The target is the ChsH2 C-terminal OB-fold domain-containing protein of Desulfotruncus arcticus.

Target sequence: MNYLTCLKCEKCGKINMLPAIHCRNCGYGQLNEINFSEGALYSYTKIHVPPDGWNSTTPYIVGVIELEKGSLVSALYSGEKDALTVGNRVNLMLKDERLFFW

Starting nanobody, numbered sequentially: QVQLVESGGGLVQAGGSLRLSCAASGRTSNINVMAWFRQAPGKEREFVAAVTVPGPTLYADSVKGRFTISRDNAKNTVFLQMNSLKPEDTAVYYCAADSGPLLGRKVSDYDYWGQGTQVTVSS

Here is the predicted structure of the unmutated complex.
């Protein structure tokens, strides 16, 4: 299963991205693994690649996904065109060190 | 500079199954989305199914539950497993591909096309 593995602080509950030894929010040294395969779409932006010397036919979409309240990650959209709705639940998958959502 | 070649079409009785394959060659590292479309005589080319990696699969409502699209891990081959075939599934089936990351249902969403393979479902 290709879920996103993060580290949840045992003291403050903040989600930390790998790698981490201490919580980036409060400094506490006990972080527990937590996995995510979904989240809520918080926002998104289309990114266009300039055509100079490139063949680019489709813009990319980067989304900000809320894993838990106040914990956000960026991911690449790999779903159907024009199907994005802010606030909807989305799937998450880690593939080749890149995070995708749909 | 991508070439798509379909195979696996043929004649089958209603209720039967066929498996279509589409092999991509050339600059295949730029392909992110692959799809199947079909065109019956006298009709417009219509969407059947699409897949990306990673991401969802999409199906036309008329084929959901009967057809399954899948893709080789190497990303060079896409398949269409067609079960419970009906006479209305008779068409030329076309493989399509695009370099963008998004799944589309329209012919205009895809830059690369194969020559097609005939599927005939007899009653």

All structures and binding effects here are model predictions, so experiments might show something different.

## Mutant 1

The starting nanobody, our first baseline, receives Gly55Ser/Asp98Asn/Leu103Val/Arg105Pro. Its Gly55 and Asp98 only graze the target, but Leu103 forms backbone hydrogen bonds with target Gly79 and Lys81, and Arg105 makes a salt bridge with target Glu80. Predicted affinity is much lower. No reliable pose emerges; proline may distort CDR3 near those backbone bonds, though no single substitution can be blamed.

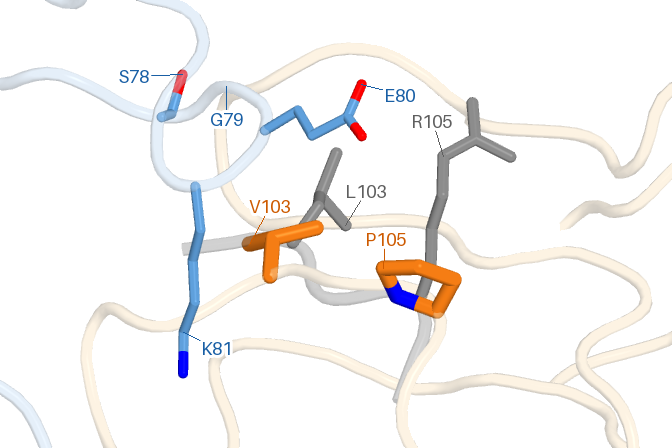
Leu103Val and Arg105Pro are laid onto the baseline pose beside target Gly79, Glu80 and Lys81, with old side chains gray, new ones orange and target residues blue. Throughout, dashed lines are the polar contacts of just the one model drawn; the description keeps to bonds found in a majority of the models.

## Mutant 2

Pro56Ala/Gly100Tyr/Leu103Gln/Arg105Thr again replaces the binder's Leu103 and Arg105, along with Pro56, which rests on target Gly79 and Trp102, and Gly100, which brushes target Thr58. The mutant has lower predicted affinity. It cannot be placed with confidence, leaving the cause open.

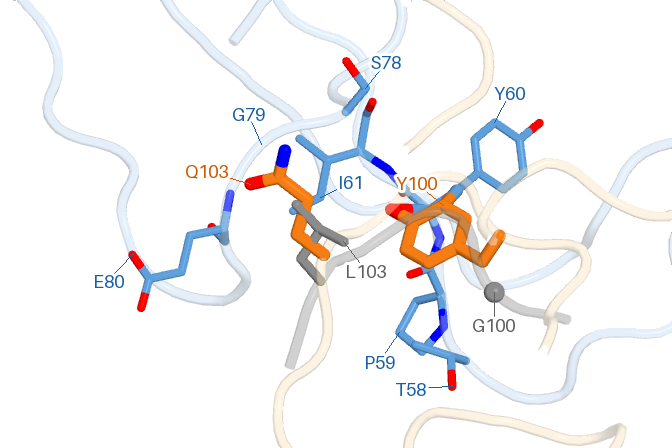
Leu103Gln and Gly100Tyr appear with target Thr58 to Ile61 and Ser78 to Glu80.

## Mutant 3

Gly55Leu alters a CDR2 glycine in faint contact with target Ser78 and Trp102. Predicted affinity is lower, and the pose is uncertain. The turn may need glycine's backbone freedom or lack room for a side chain, either of which would also fit the serine in mutant 1.

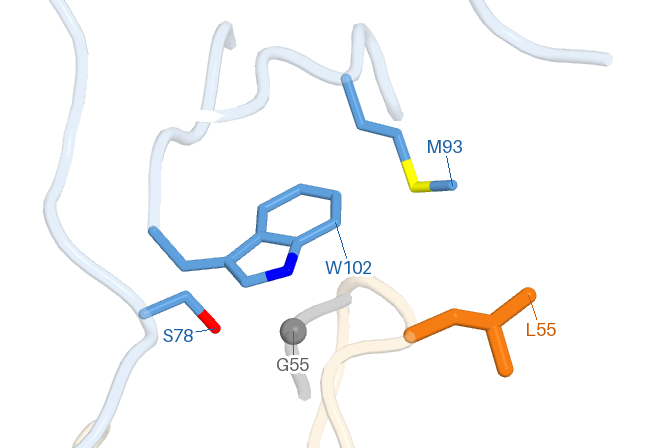
Gly55Leu is shown near target Ser78, Met93 and Trp102.

## Mutant 4

Thr52Ser/Asp111Ile changes a CDR2 threonine lying against target Ser78 and a CDR3 aspartate with no lasting contact. Predicted affinity is higher, and this mutant becomes the baseline.

Ser52 only skims target Ser78, while Ile111 settles against target Asn55 and Thr57. Binder Asn30 and Asp98 gain hydrogen bonds to the target's Gly53 backbone and Ser56, respectively, although some packing on target Tyr60 and Lys81 is lost. An uncharged side chain is easier to bury and may help recruit the Gly53 to Thr57 loop, but the substitutions are not tested separately.

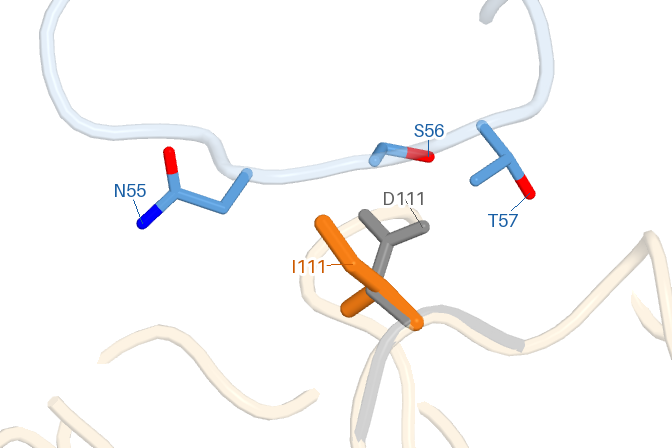
Asp111Ile is shown beside target Asn55, Ser56 and Thr57, with the old binder laid onto the new pose.

## Mutant 5

Ser52Thr/Pro101His/Leu103Tyr/Arg105His restores the threonine near target Ser78 and alters CDR3. There, Pro101 sits against target Trp54, Leu76 and Ser78, while Leu103 and Arg105 hold target Gly79 to Lys81. The result is a far lower predicted affinity. Bulky rings may crowd this surface, but there is no dependable pose to check.

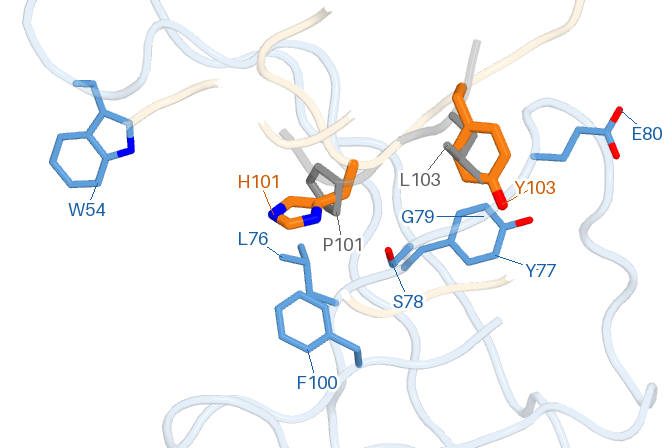
Pro101His and Leu103Tyr appear among target Trp54, Leu76 to Glu80 and Phe100.

## Mutant 6

Arg105Asn replaces the binder's salt-bridge partner for target Glu80. Predicted affinity comes out lower. Asn105 makes no stable contact, and binder Leu103 and Ser99 lose backbone bonds to target Lys81 and Asn55, respectively. Despite new contacts elsewhere, this wider loosening of CDR3 may matter as much as the missing charge.

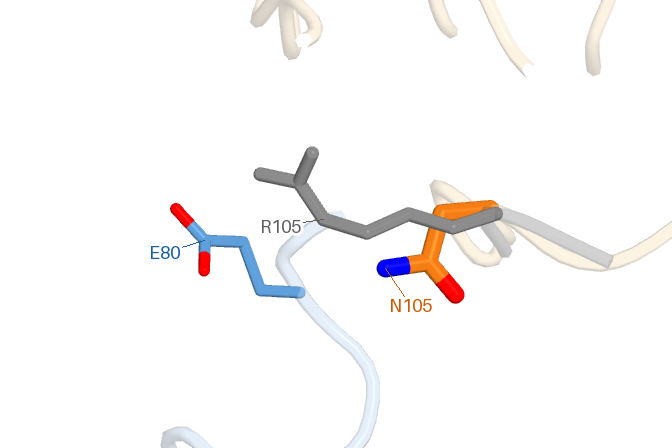
Arg105Asn is shown with target Glu80.

## Mutant 7

Next comes Ser52Ala/Leu58Ile/Asp98Met/Ser108Tyr. In order, the old residues brush target Ser78, lean on Glu80, hydrogen-bond to Ser56 and make a backbone bond to Thr57. Predicted affinity is about the same, so the baseline stays. Ala52 and Ile58 keep the old contacts, whereas Met98 and Tyr108 disengage. Gains at target Tyr60, Glu80 and Lys95 may offset losses along the target's Gly53 to Thr57 loop.

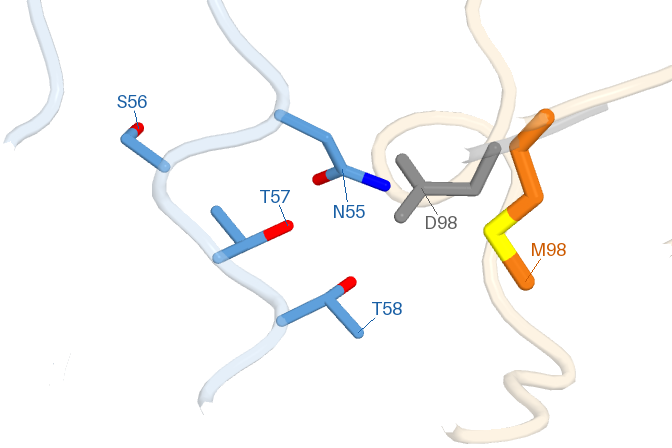
Asp98Met appears beside target Asn55 to Thr58.

## Mutant 8

Gly100Pro replaces a CDR3 glycine that lightly touches target Trp54 and Ser56. Predicted affinity is higher, and the substitution is carried forward.

The proline ring nestles among target Trp54, Ser56, Thr58 and Tyr60, and binder Asn30 and Val53 gain packing, although binder Ser99 gives up its hydrogen bonds to target Asn55. Proline probably fills space that glycine leaves empty, and it may also stiffen the loop, reducing the cost of ordering it on binding.

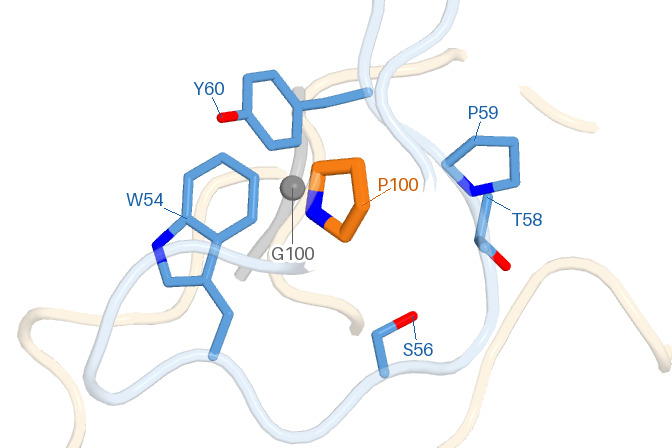
Gly100Pro is shown among target Trp54, Ser56, Thr58, Pro59 and Tyr60.

## Mutant 9

In Asn32Leu/Pro54Thr/Lys106Ser/Ser108Glu, the only well-engaged residue replaced is Pro54, which meets target Met93, Lys95, Phe100 and Trp102. Asn32 grazes target Trp54 and Arg98, Ser108 grazes target Thr58, and Lys106 has no regular partner. With higher predicted affinity, this mutant becomes the baseline.

Leu32 now lies against target Trp54. Thr54 keeps most of proline's packing and adds a hydrogen bond to target Ser78. Covering an aromatic ring and satisfying a hydroxyl are both plausible benefits, though neither is isolated. Binder Arg105 loses its salt bridge, which suggests that this pairing is dispensable.

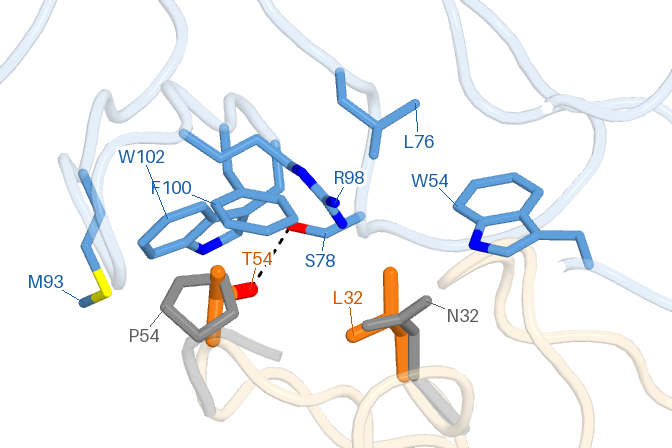
Pro54Thr and Asn32Leu appear with target Trp54, Ser78, Met93, Phe100 and Trp102.

## Mutant 10

Asn30Arg changes a CDR1 residue that hydrogen-bonds to the target's Gly53 backbone and rests on its Trp54. This gives lower predicted affinity. Arg30 finds no steady partner, and binder Ser99 and Pro100 lose some packing. Arginine is probably too long to reproduce the short amide's fit.

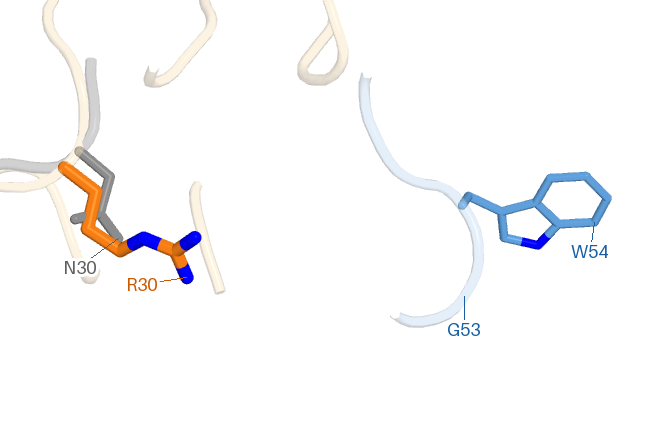
Asn30Arg is shown beside target Gly53 and Trp54.

## Mutant 11

Pro100Tyr/Tyr110Arg exchanges the proline seated between target Trp54 and Tyr60, plus a tyrosine without persistent target contact. Predicted affinity is far lower. The binder has no convincing pose, but tyrosine may be too large for position 100, consistent with mutant 2; the other substitution could also contribute.

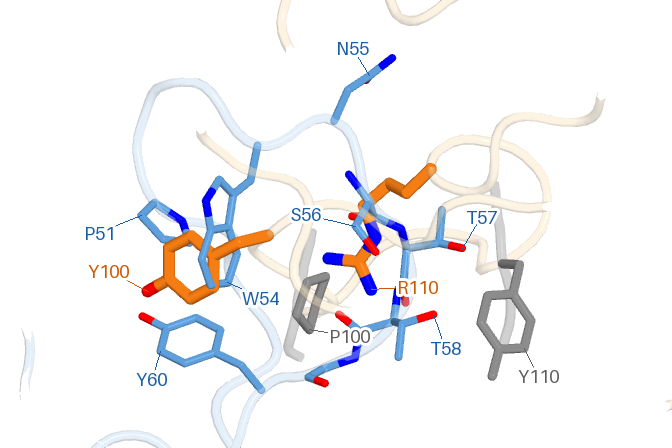
Pro100Tyr and Tyr110Arg are laid onto the baseline pose near target Pro51 and Trp54 to Tyr60.

## Mutant 12

Val53Tyr enlarges a CDR2 residue that contacts target Lys95 and Phe100. Predicted affinity is essentially unchanged, and valine stays. Tyr53 retains that packing and adds hydrogen bonds to target Lys95 and Asp96. These may merely replace bonds to water, yielding little net benefit.

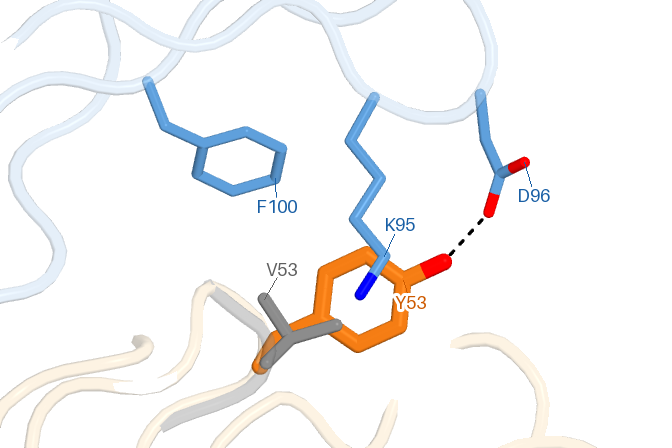
Val53Tyr appears with target Lys95, Asp96 and Phe100.

## Mutant 13

Tyr110Thr/Ile111Leu alters CDR3 neighbors, of which only Ile111 consistently touches the target, at Asn55 and Ser56. Much lower predicted affinity follows, with no trustworthy pose to explain it. Tyr110 might support the binder's own loop, since both mutants that replace it fare poorly, but neither changes it alone.

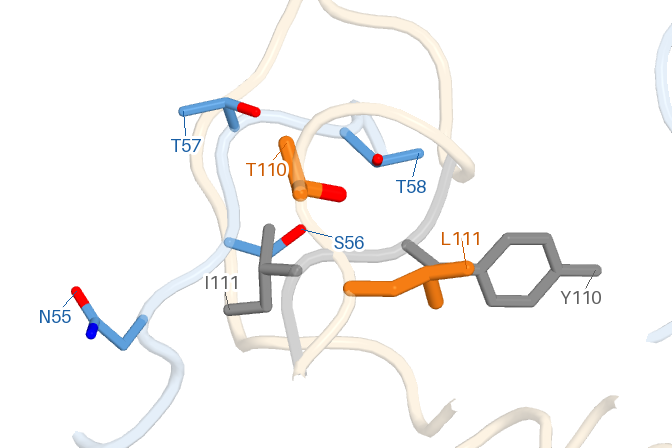
Ile111Leu and Tyr110Thr are laid onto the baseline pose beside target Asn55 to Thr58.

## Mutant 14

Leu32Ala/Thr54Ala trims the leucine on target Trp54 and the threonine on target Ser78, Met93, Phe100 and Trp102. Predicted affinity is lower than the baseline's. Ala32 loses contact, Ala54 reaches only target Phe100 and Trp102, and binder Asn30 also lets go. Methyl groups seem too small at one or both sites.

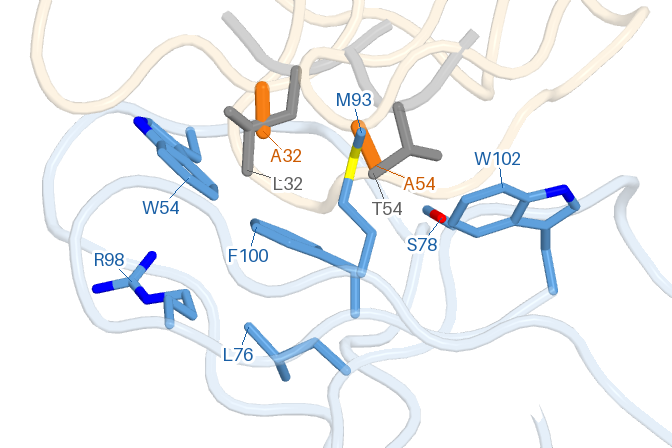
Thr54Ala and Leu32Ala are shown with target Trp54, Ser78, Met93, Phe100 and Trp102.

## Mutant 15

Pro56Lys/Pro100Leu/Leu103Ile/Arg105Lys replaces prolines touching target Trp102 and the Trp54 to Tyr60 stretch, the leucine bonded to target Gly79 and Lys81, and an arginine skimming target Glu80. Predicted affinity is much lower. The new residues keep most contacts, and Lys105 even restores the salt bridge, so local contacts explain little. Losing the prolines may loosen the loops, and binder Asn30 does detach from target Gly53 and Trp54.

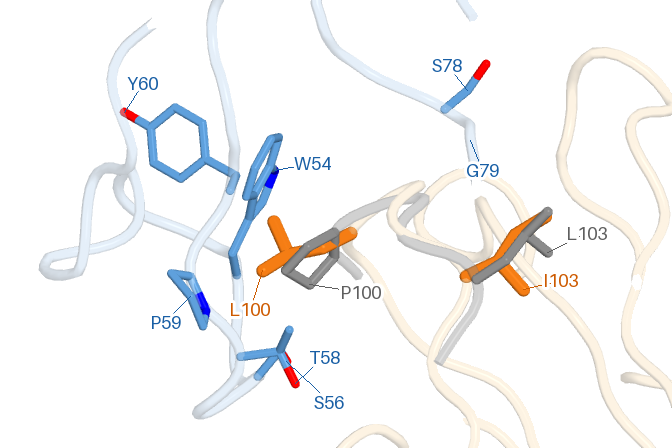
Pro100Leu and Leu103Ile appear near target Trp54, Tyr60, Ser78 and Gly79.

## Mutant 16

Pro101Ala changes a CDR3 residue lodged against target Leu76, Ser78 and Phe100. The mutant's predicted affinity is lower. Ala101 touches only target Ser78, suggesting that the proline ring is needed to reach the hydrophobic side chains.

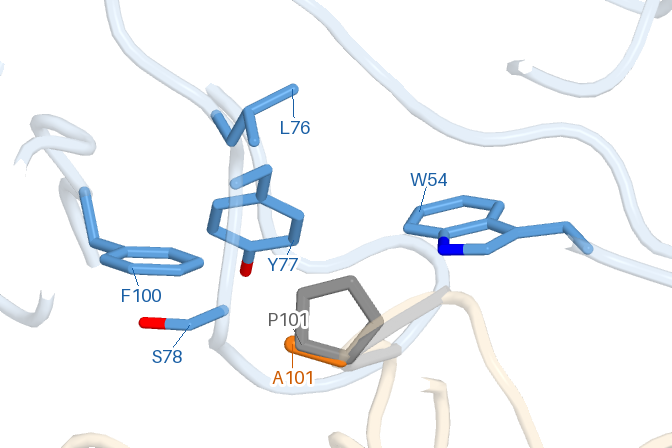
Pro101Ala is shown among target Trp54, Leu76, Tyr77, Ser78 and Phe100.

## Mutant 17

Thr54Val/Asp98Leu replaces a threonine hydrogen-bonded to target Ser78 and an aspartate bonded to target Ser56 and Thr58. Here predicted affinity is far lower. Val54 still covers the hydrophobic patch and Leu98 meets target Thr58, but those bonds vanish, as does binder Ser52's hold on target Ser78. Because mutant 7 tolerates a nonpolar residue at 98, the threonine hydroxyl may be the greater loss, although the backgrounds differ.

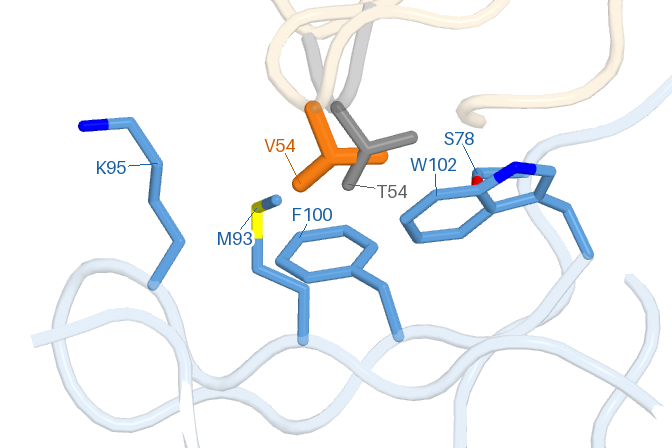
Thr54Val appears with target Ser78, Met93, Lys95, Phe100 and Trp102.

## Mutant 18

Leu58Asn/Ser99Tyr alters residues resting on target Glu80 and Trp54, respectively. Predicted affinity is much lower. Both replacements keep those partners, but binder Asn30 and Leu103 lose their bonds to the backbones of target Gly53 and Lys81. The larger tyrosine may shift the binder, though Asn58 could share the blame.

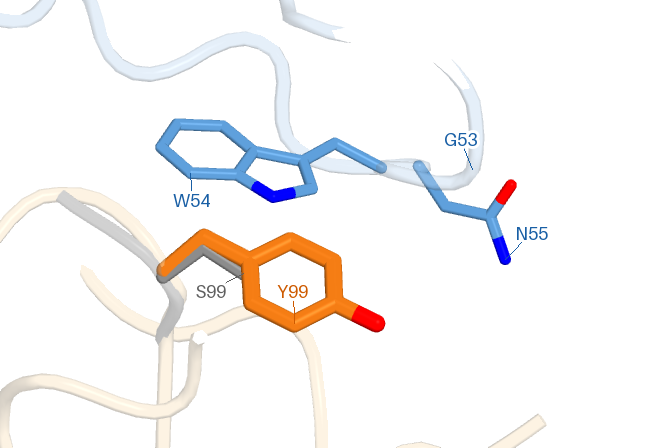
Ser99Tyr is shown beside target Gly53, Trp54 and Asn55.

## What the predictions favor

The best design is mutant 9, whose predicted affinity is far higher than the starting nanobody's and whose interface is confidently modelled. It carries Asn32Leu/Thr52Ser/Pro54Thr/Gly100Pro/Lys106Ser/Ser108Glu/Asp111Ile.

Final sequence: QVQLVESGGGLVQAGGSLRLSCAASGRTSNILVMAWFRQAPGKEREFVAAVSVTGPTLYADSVKGRFTISRDNAKNTVFLQMNSLKPEDTAVYYCAADSPPLLGRSVEDYIYWGQGTQVTVSS

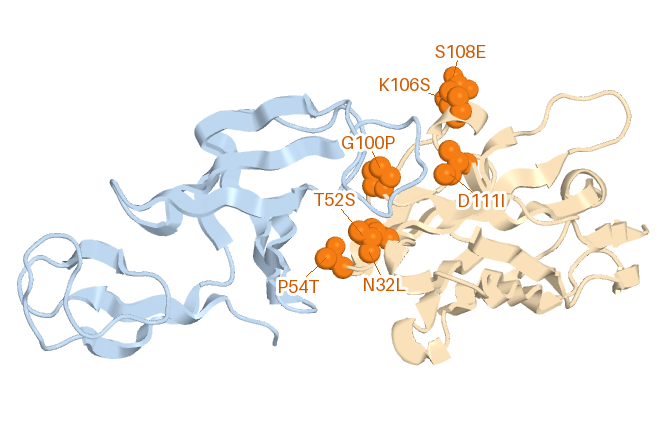
The final complex shows the target in pale blue, the binder in pale orange and the side chains that differ from the start as orange spheres.

Along the target's Gly53 to Tyr60 stretch, the predictions favor compact, closely fitting binder residues. Pro100 and the short amide of Asn30 have the clearest support, from single substitutions. Nonpolar Leu32 and Ile111 and a small Ser99 are supported only in combinations.

On the target's hydrophobic patch of Leu76, Met93, Phe100 and Trp102, they favor binder Pro101 and a residue like Thr54, which packs while hydrogen-bonding to neighboring target Ser78. At target Gly79 and Lys81, they favor preserving the backbone pairing with binder Leu103.

Changes to avoid in the binder include adding a side chain at Gly55, adding bulk at 30, 99 or 100, and shortening Arg105 to asparagine; Tyr110 is probably best left alone. An extra hydrogen bond or salt bridge does not by itself assure higher predicted affinity, which seems to depend more on the loops fitting these surfaces together.